The target is the ascorbate-specific IIA component of the phosphotransferase system (PTS) of Enterobacterales. The site is a surface where helices, strands and loops meet, and a 92-residue minibinder lies against it with its third and fourth helices.

Target sequence: MLGIVLAGHTGFASGTLKSLKHLLGALPEQCISVEYTDWLSTNMLSRMMCDALHAADSGDGVVFITDILGAAPFRSAALMSHKHSKCEVVVGISLGSMIQLFPQRGGLTASEFRDQALELTRGQATSLWHEQNRHPTVMVRSPEACNIEN

Starting binder sequence: SLEEELKKKLEKEYEKEFGKNPKIMKIIRKILKEFFKYLDSGKYGVGELVLIFLFILEKYFGKLNKKDLNKIAEIQYKQLMEYAKKKKEAEN

Predicted starting complex, target first:
């Protein structure tokens, strides 16, 4: 099964993993979180990320999910992806895309997961203003309608 | 036990690195006392113990400089990974 390494600044990886556990109903397998605290050296970060890569890898590849394009977690993941086959790095993917794709990991390569996660995330990136102005003739939903969650 | 071996190795390595600094050693003993409660509970896997340890260290940011925090993190992480390897080998 495709492995996942969540890596980012304080709270990103652990918070994302906590949300995934809640929304998927269990802690996802082969999914390792790595915290980049304000004081942690980039050498320690890279060592922890490398160990997470090997721990998450069952031979089917690994995807690094990082928080900030070009920051230390992303750069460390990029270096490892250069050295390891079937390793991809994504940034900026939504929790909604992860919830949809994580159950499908058994049927996805790292590159397929990468491309699908980015496509789904682009489709989820919006604002209330943009949604209200997408179809001006569409009736605005009220919270009292209560069927929003359906 | 593997947990007692881990505790002894941690104390030895911290004394080796910081034994000449009683102020830092006092802080390290507080950190270890808190960490060992989580270790001894048996409730946490090694990945969780790493996160717990970093959370404990976060409390001392500002009381310890970044250089000392990173040296402490280096020592702890190394010993935790050695413990994890031995624990995995002991599982049949």
């Amino acid at each position: 099964m495709l492995g996942i390494v969540l890596a980012g600044h304080t709270g990103f990886a652990s918070g994302t993993l906590k949300s995934l556990k809640h929304l998927l109903g269990a802690l996802p397998e082969q999914c390792i979180s790595v915290e980049y605290t304000d004081w942690l050296s980039t050498n320690m970060l890279s060592r922890m990320m490398c160990d997470a890569l090997h721990a998450a890898d069952s031979g089917d590849g690994v995807v690094f999910i990082t928080d900030i394009l070009g920051a230390a977690p992303f750069r460390s993941a990029a270096l490892m992806s250069h050295k390891h086959s079937k390793c991809e790095v994504v940034v900026g993917i939504s929790l909604g895309s992860m919830i949809q794709l994580f159950p499908q990991r058994g049927g996805l390569t790292a590159s397929e997961f990468r491309d699908q996660a980015l496509e789904l995330t682009r489709g989820q990136a919006t604002s209330l203003w943009h949604e209200q102005n997408r179809h001006p003739t569409v009736m605005v939903r009220s919270p009292e309608a209560c069927n929003i969650e359906n | 036990s593997l947990e007692e071996e881990l505790k002894k190795k941690l104390e030895k390595e911290y004394e080796k690195e910081f034994g000449k600094n009683p102020k830092i050693m006092k802080i390290i003993r507080k950190i270890l006392k808190e960490f060992f409660k989580y270790l001894d509970s048996g409730k946490y896997g090694v990945g969780e113990l790493v996160l717990i340890f970093l959370f404990i260290l976060e409390k001392y940011f500002g009381k310890l400089n970044k250089k000392d925090l990173n040296k402490i993190a280096e020592i702890q992480y190394k010993q935790l990974m050695e413990y994890a390897k031995k624990k995995k080998e002991a599982e049949n």

In the starting design, the first parent, binder residues L54, L57, E58, F61, K66, L69, N70 and A73 surround W39, a tryptophan in a target loop. Binder L51 touches target E35, while binder E74 and Y77 meet the target helix bearing M44. All structures and binding outcomes here are computed predictions, with no experimental measurement behind them.

The first variant, L57I/E58R, alters a leucine that packs against target W39 and a glutamate that hydrogen-bonds to it. Relative to the parent, the pair is predicted to be highly detrimental to binding. No reliable binding pose emerges. Arginine cannot accept a hydrogen bond from the indole NH, a plausible cause, though the branched isoleucine may contribute.

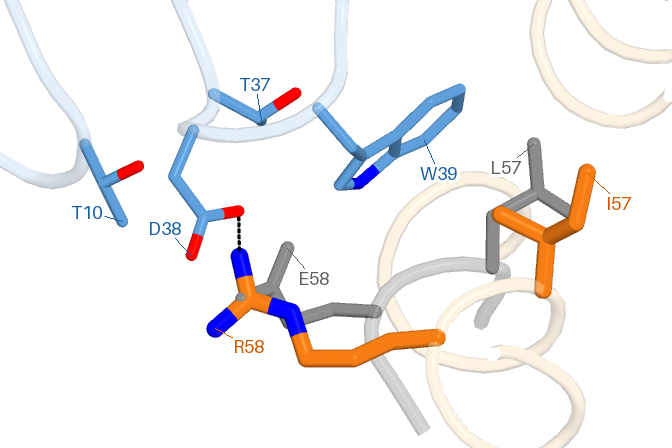
Binder substitutions L57I/E58R near target T10, T37, D38 and W39, with old side chains gray, new ones orange and target residues blue. Here and below, any dashes link polar atoms that lie close in one sampled model; the description keeps to bonds found in a majority of the models.

L69F/E74M changes helix 4, where L69 touches target W39 and E74 lies against target M44. Set against the parent, this variant is modelled as a far weaker binder. It has no dependable placement on the target, so contacts cannot tell which substitution is responsible.

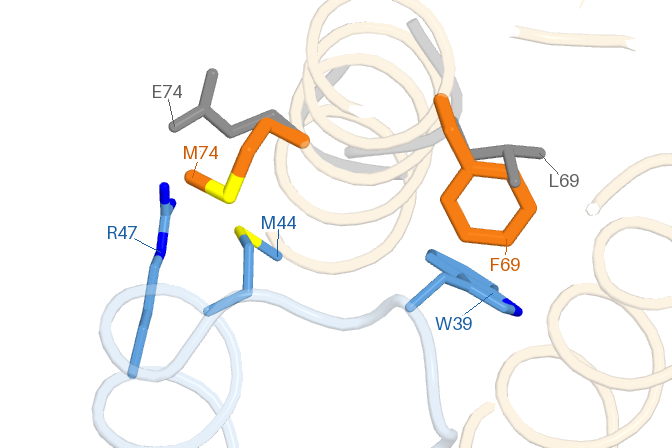
L69F/E74M, laid onto the parent's pose, with target W39, M44 and R47.

L51A/F61L shrinks the side chains that meet target E35 and W39, respectively. Taken as a pair, the substitutions appear to favor predicted binding, and the variant becomes the parent. A51 only grazes target S14 and E35, and L61 still meets the tryptophan. Binder L54 leaves target M48, and N70 loses its hydrogen bond to the side chain of target S41. Relief of crowding is possible, but the contacts do not explain the gain.

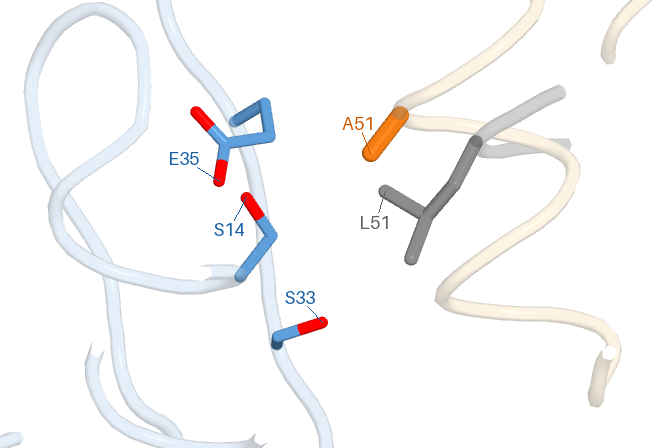
L51A with target S14, S33 and E35.

K9E reverses a charge on helix 1, at a position with no persistent target contact. It is likely neutral for computed binding, and the parent is kept. The glutamate makes no lasting contact either, presumably because it lies too far from the site.

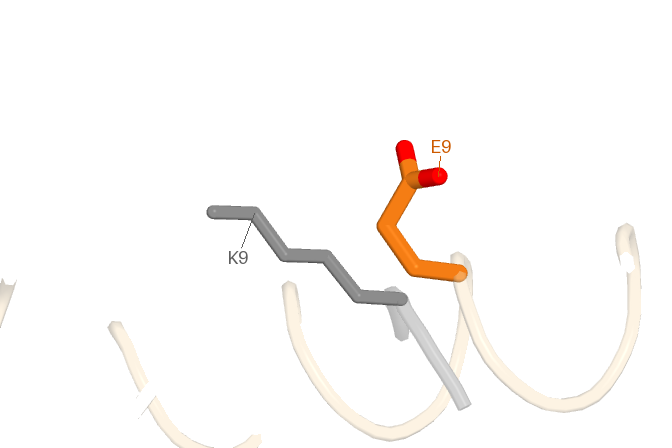
K9E, with no target residue near enough to be drawn.

G47Q/N70V replaces a helix 3 glycine that makes no regular contact and an asparagine that nestles against target W39, L40 and S41, hydrogen-bonding to the loop's backbone. The variant is expected to be a weaker binder than the parent. Q47 reaches target I32 and A73 gains target M44, but V70 touches only the tryptophan. Valine's side chain cannot hydrogen-bond, a loss that may outweigh the added packing.

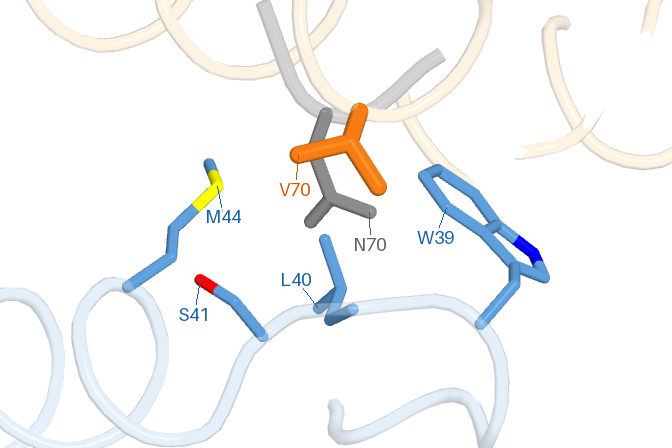
N70V with target W39, L40, S41 and M44.

A51I/Y77R alters the alanine that skims target S14 and E35, and a tyrosine that rests on target M44 and M48 while hydrogen-bonding to target D51. Together they appear to strongly disfavor modelled binding. The pose becomes uncertain. Arginine may be a poor replacement for a ring lying on methionines, or isoleucine may crowd its surroundings.

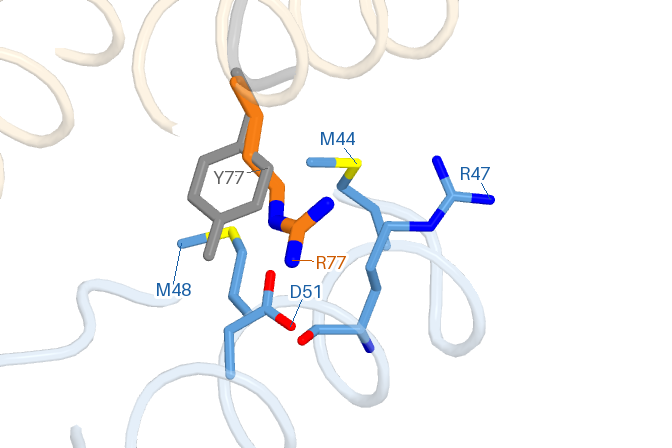
Y77R, laid onto the parent's pose, with target M44, R47, M48 and D51.

G47F places an aromatic ring on helix 3, where glycine has no stable contact. It is predicted to be beneficial relative to the parent and is carried forward. F47 packs against target I32, D51, A52 and A55, while binder L54 regains target M48 and binder M81 meets target D51. The ring probably covers a largely nonpolar patch that glycine leaves bare.

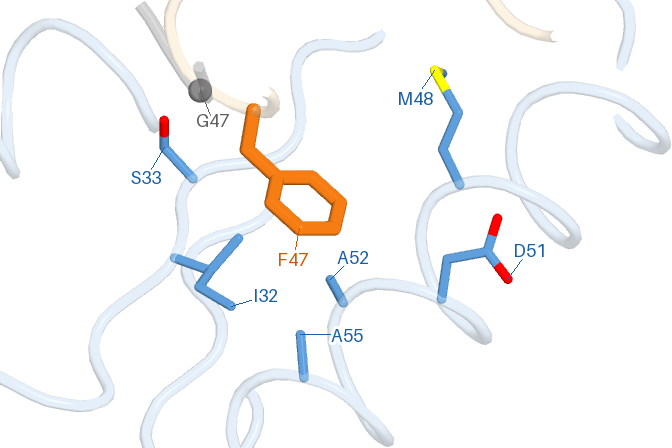
G47F with target I32, S33, M48, D51, A52 and A55.

In F55T/N70E, the outgoing phenylalanine lies against target G11, S14 and E35, and the asparagine bonds to the backbone of target W39 and S41. Set against the new parent, the variant is computed to be a weaker binder. T55 makes no sustained contact, and E70 engages only target S41. Both the lost aromatic packing and the narrower hold on the loop could matter.

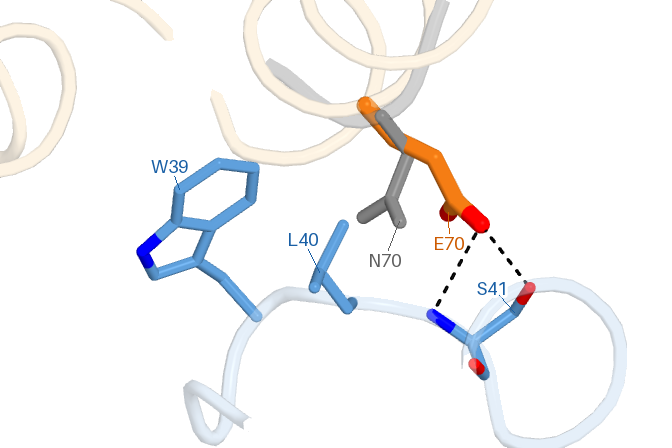
N70E with target W39, L40 and S41.

L54W enlarges a helix 3 leucine that touches target E35, W39 and M48. Taken on its own, it appears to disfavor predicted binding. W54 keeps those neighbors and adds target L40, but binder N70 loses its bond to the backbone of target W39, and M81 leaves target D51. The bulky indole seems to fit only at the expense of other contacts.

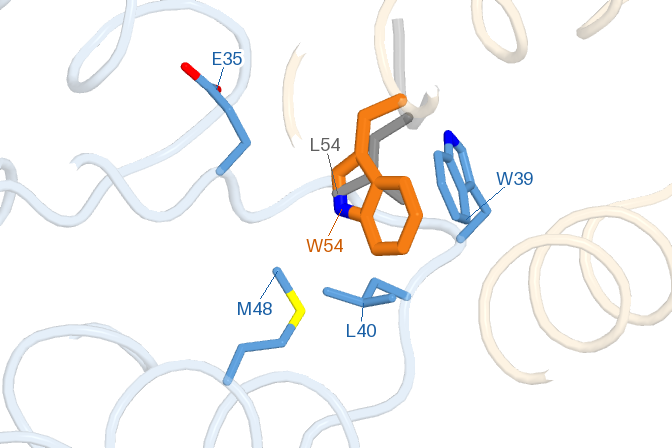
L54W with target E35, W39, L40 and M48.

Y77L/M81D changes residues facing target D51: the methionine touches it, and the tyrosine hydrogen-bonds to it while resting on target M44, R47 and M48. The pair is expected to be severely detrimental to binding. No convincing complex results. Leucine lacks the tyrosine's ring and hydroxyl, and the new aspartate may be repelled by the target's own.

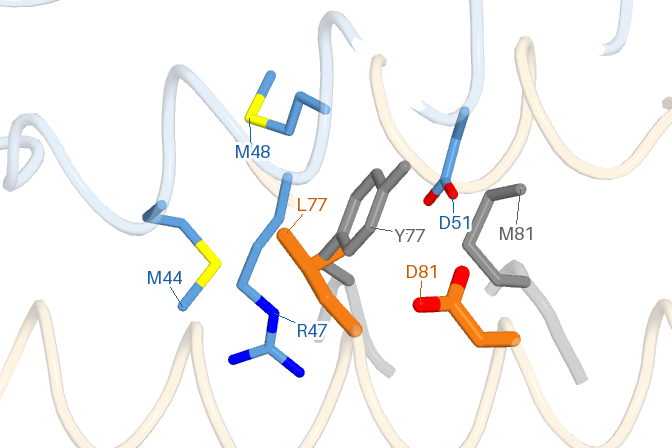
Y77L/M81D with target M44, R47, M48 and D51.

L54R/Y77W replaces that same tyrosine, along with the leucine beside target E35, W39 and M48. The variant is modelled as a much weaker binder than the parent, and its position on the target is unresolved. Burying arginine may be costly, and tryptophan, although aromatic, may not reproduce the tyrosine's shape or hydrogen bond.

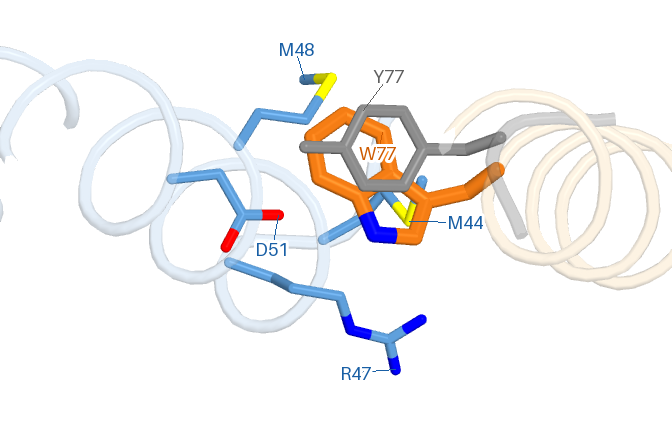
Y77W, laid onto the parent's pose, with target M44, R47, M48 and D51.

A51L/L69I restores leucine where alanine brushes target S14 and E35, and moves the branch point of a side chain touching target W39. Jointly, the substitutions appear to disfavor computed binding strongly. L51 meets target S33 and E35, and I69 stays on the tryptophan, but binder L54 and F55 lose target E35, and F55 also loses target G11. The larger residue 51 may prop helix 3 away from the surface, although L69I could share the blame.

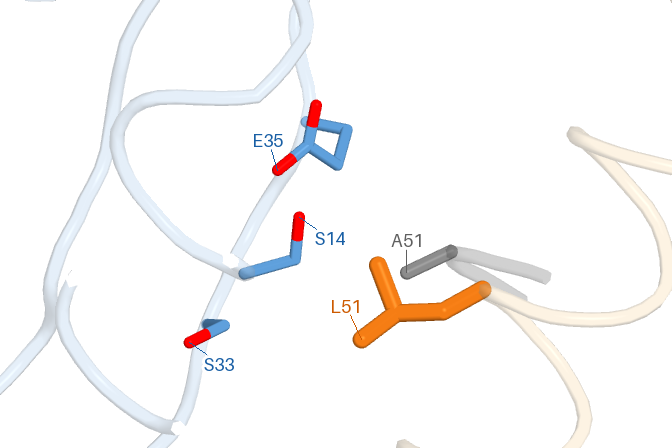
A51L with target S14, S33 and E35.

F47N/N70E exchanges the ring covering target I32, D51, A52 and A55 and the asparagine bonded to the target loop's backbone. Relative to the parent, it is predicted to be very detrimental. N47 scarcely reaches target I32 and S33, and E70 holds only target S41. Binder E58 loses its bond to target W39, and M81 leaves target D51. Uncovering the nonpolar patch probably accounts for part of the loss.

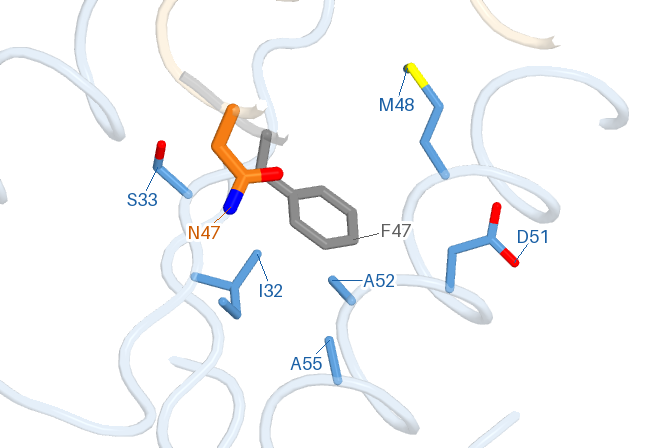
F47N with target I32, S33, M48, D51, A52 and A55.

E48V/F55T alters a glutamate without a consistent target contact and the phenylalanine on target G11, S14 and E35. The variant is expected to bind more weakly than the parent. Neither new residue keeps hold of the target, and the bond from E58 to target W39 disappears. Both variants carrying F55T fare worse, which suggests that the ring matters, though neither isolates it.

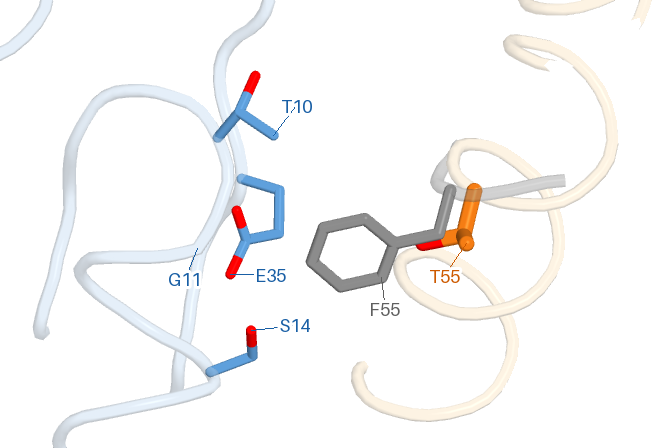
F55T with target T10, G11, S14 and E35.

L54Q/K78E replaces the leucine touching target E35, W39 and M48, and a helix 4 lysine with no steady partner on the target. Taken together, they appear to favor modelled binding, and this variant becomes the parent. Q54 hydrogen-bonds to the backbone of target E35 while staying against the tryptophan, and E78 forms a salt bridge with target R47. Binder K66 also pairs with target D38 and E58 touches target T37, although N70 loses its bond to the backbone of target W39. Better polar complementarity is the likely reason, but the credit cannot be divided.

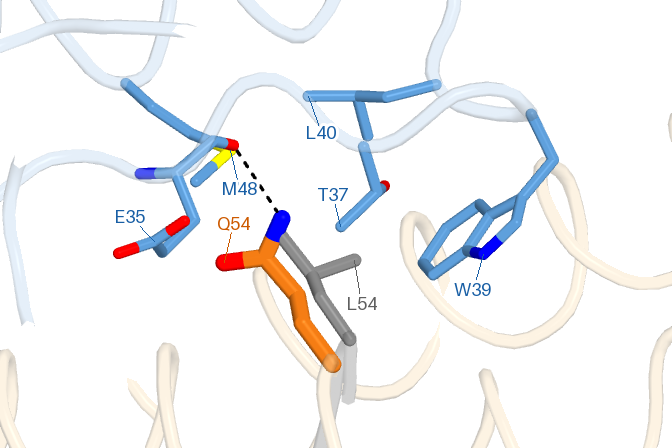
L54Q with target E35, T37, W39, L40 and M48.

E74P changes the helix 4 glutamate lying against target M44. It is likely detrimental to predicted binding. P74 keeps that contact, and N70 even regains its packing and backbone bond with target W39, so the contacts do not account for the decline. Proline, which lacks a backbone NH, may strain the helix.

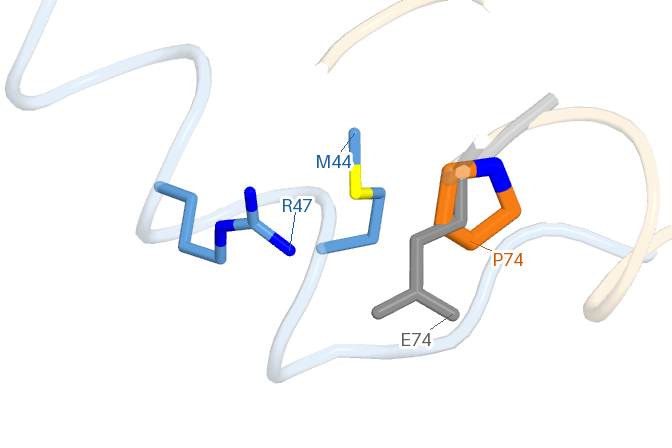
E74P with target M44 and R47.

A73Y enlarges a helix 4 alanine that sits against target W39. Set against the parent, the variant is computed to be a far weaker binder. Y73 touches target W39, L40, M44 and M48, but binder F55 loses target S14 and E35, and E58 loses target T37. The tyrosine probably acts as a wedge that displaces helix 3.

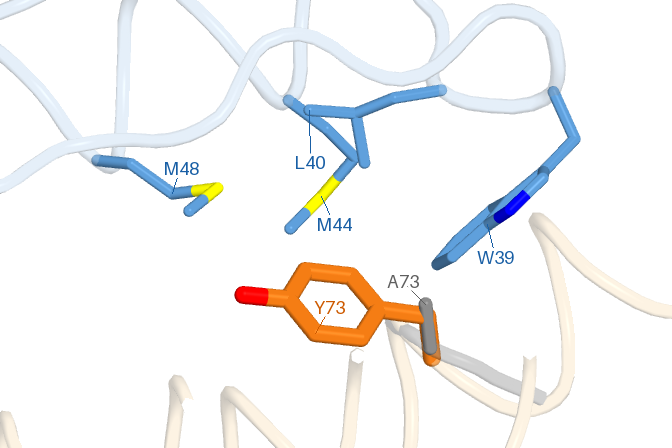
A73Y with target W39, L40, M44 and M48.

The best design of the series carries G47F/L51A/L54Q/F61L/K78E. It is predicted to bind far better than the starting design, and its interface is modelled with confidence.

Final binder sequence: SLEEELKKKLEKEYEKEFGKNPKIMKIIRKILKEFFKYLDSGKYGVFELVAIFQFILEKYLGKLNKKDLNKIAEIQYEQLMEYAKKKKEAEN

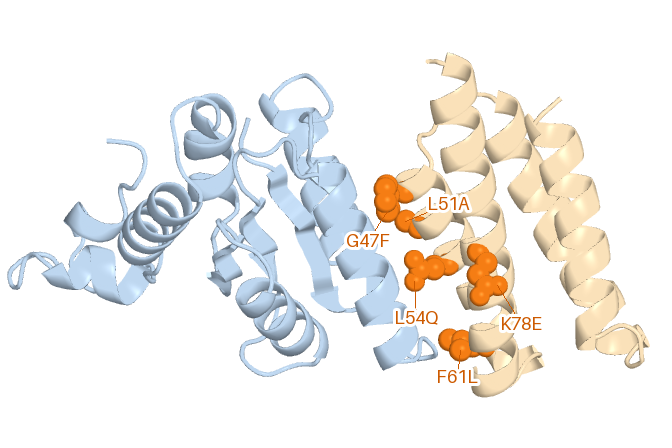
The whole final complex, with the target pale blue, the binder pale orange and side chains that differ from the start as orange spheres.

The predictions favor a binder that encloses target W39 without crowding it, using leucines at 57, 61 and 69, a small alanine at 73 and a hydrogen-bond acceptor, E58. Around this center they favor aromatic side chains: F47 on the patch by target I32, A52 and A55, F55 against target G11, S14 and E35, and Y77 across target M44 and M48 with a bond to target D51. The preferred polar residues each have a partner, with Q54 and N70 bonding to the backbone of target E35 and S41, and K66 and E78 pairing with target D38 and R47.

The predictions disfavor bulky rings at binder positions 54 and 73 and proline at 74. Less certainly, because the evidence comes from paired substitutions, they argue for keeping binder position 51 small and against replacing F55, E58, L69, N70 or Y77. On this surface, added bulk appears to help where it covers an open patch and to hurt where it pushes neighboring side chains off the target.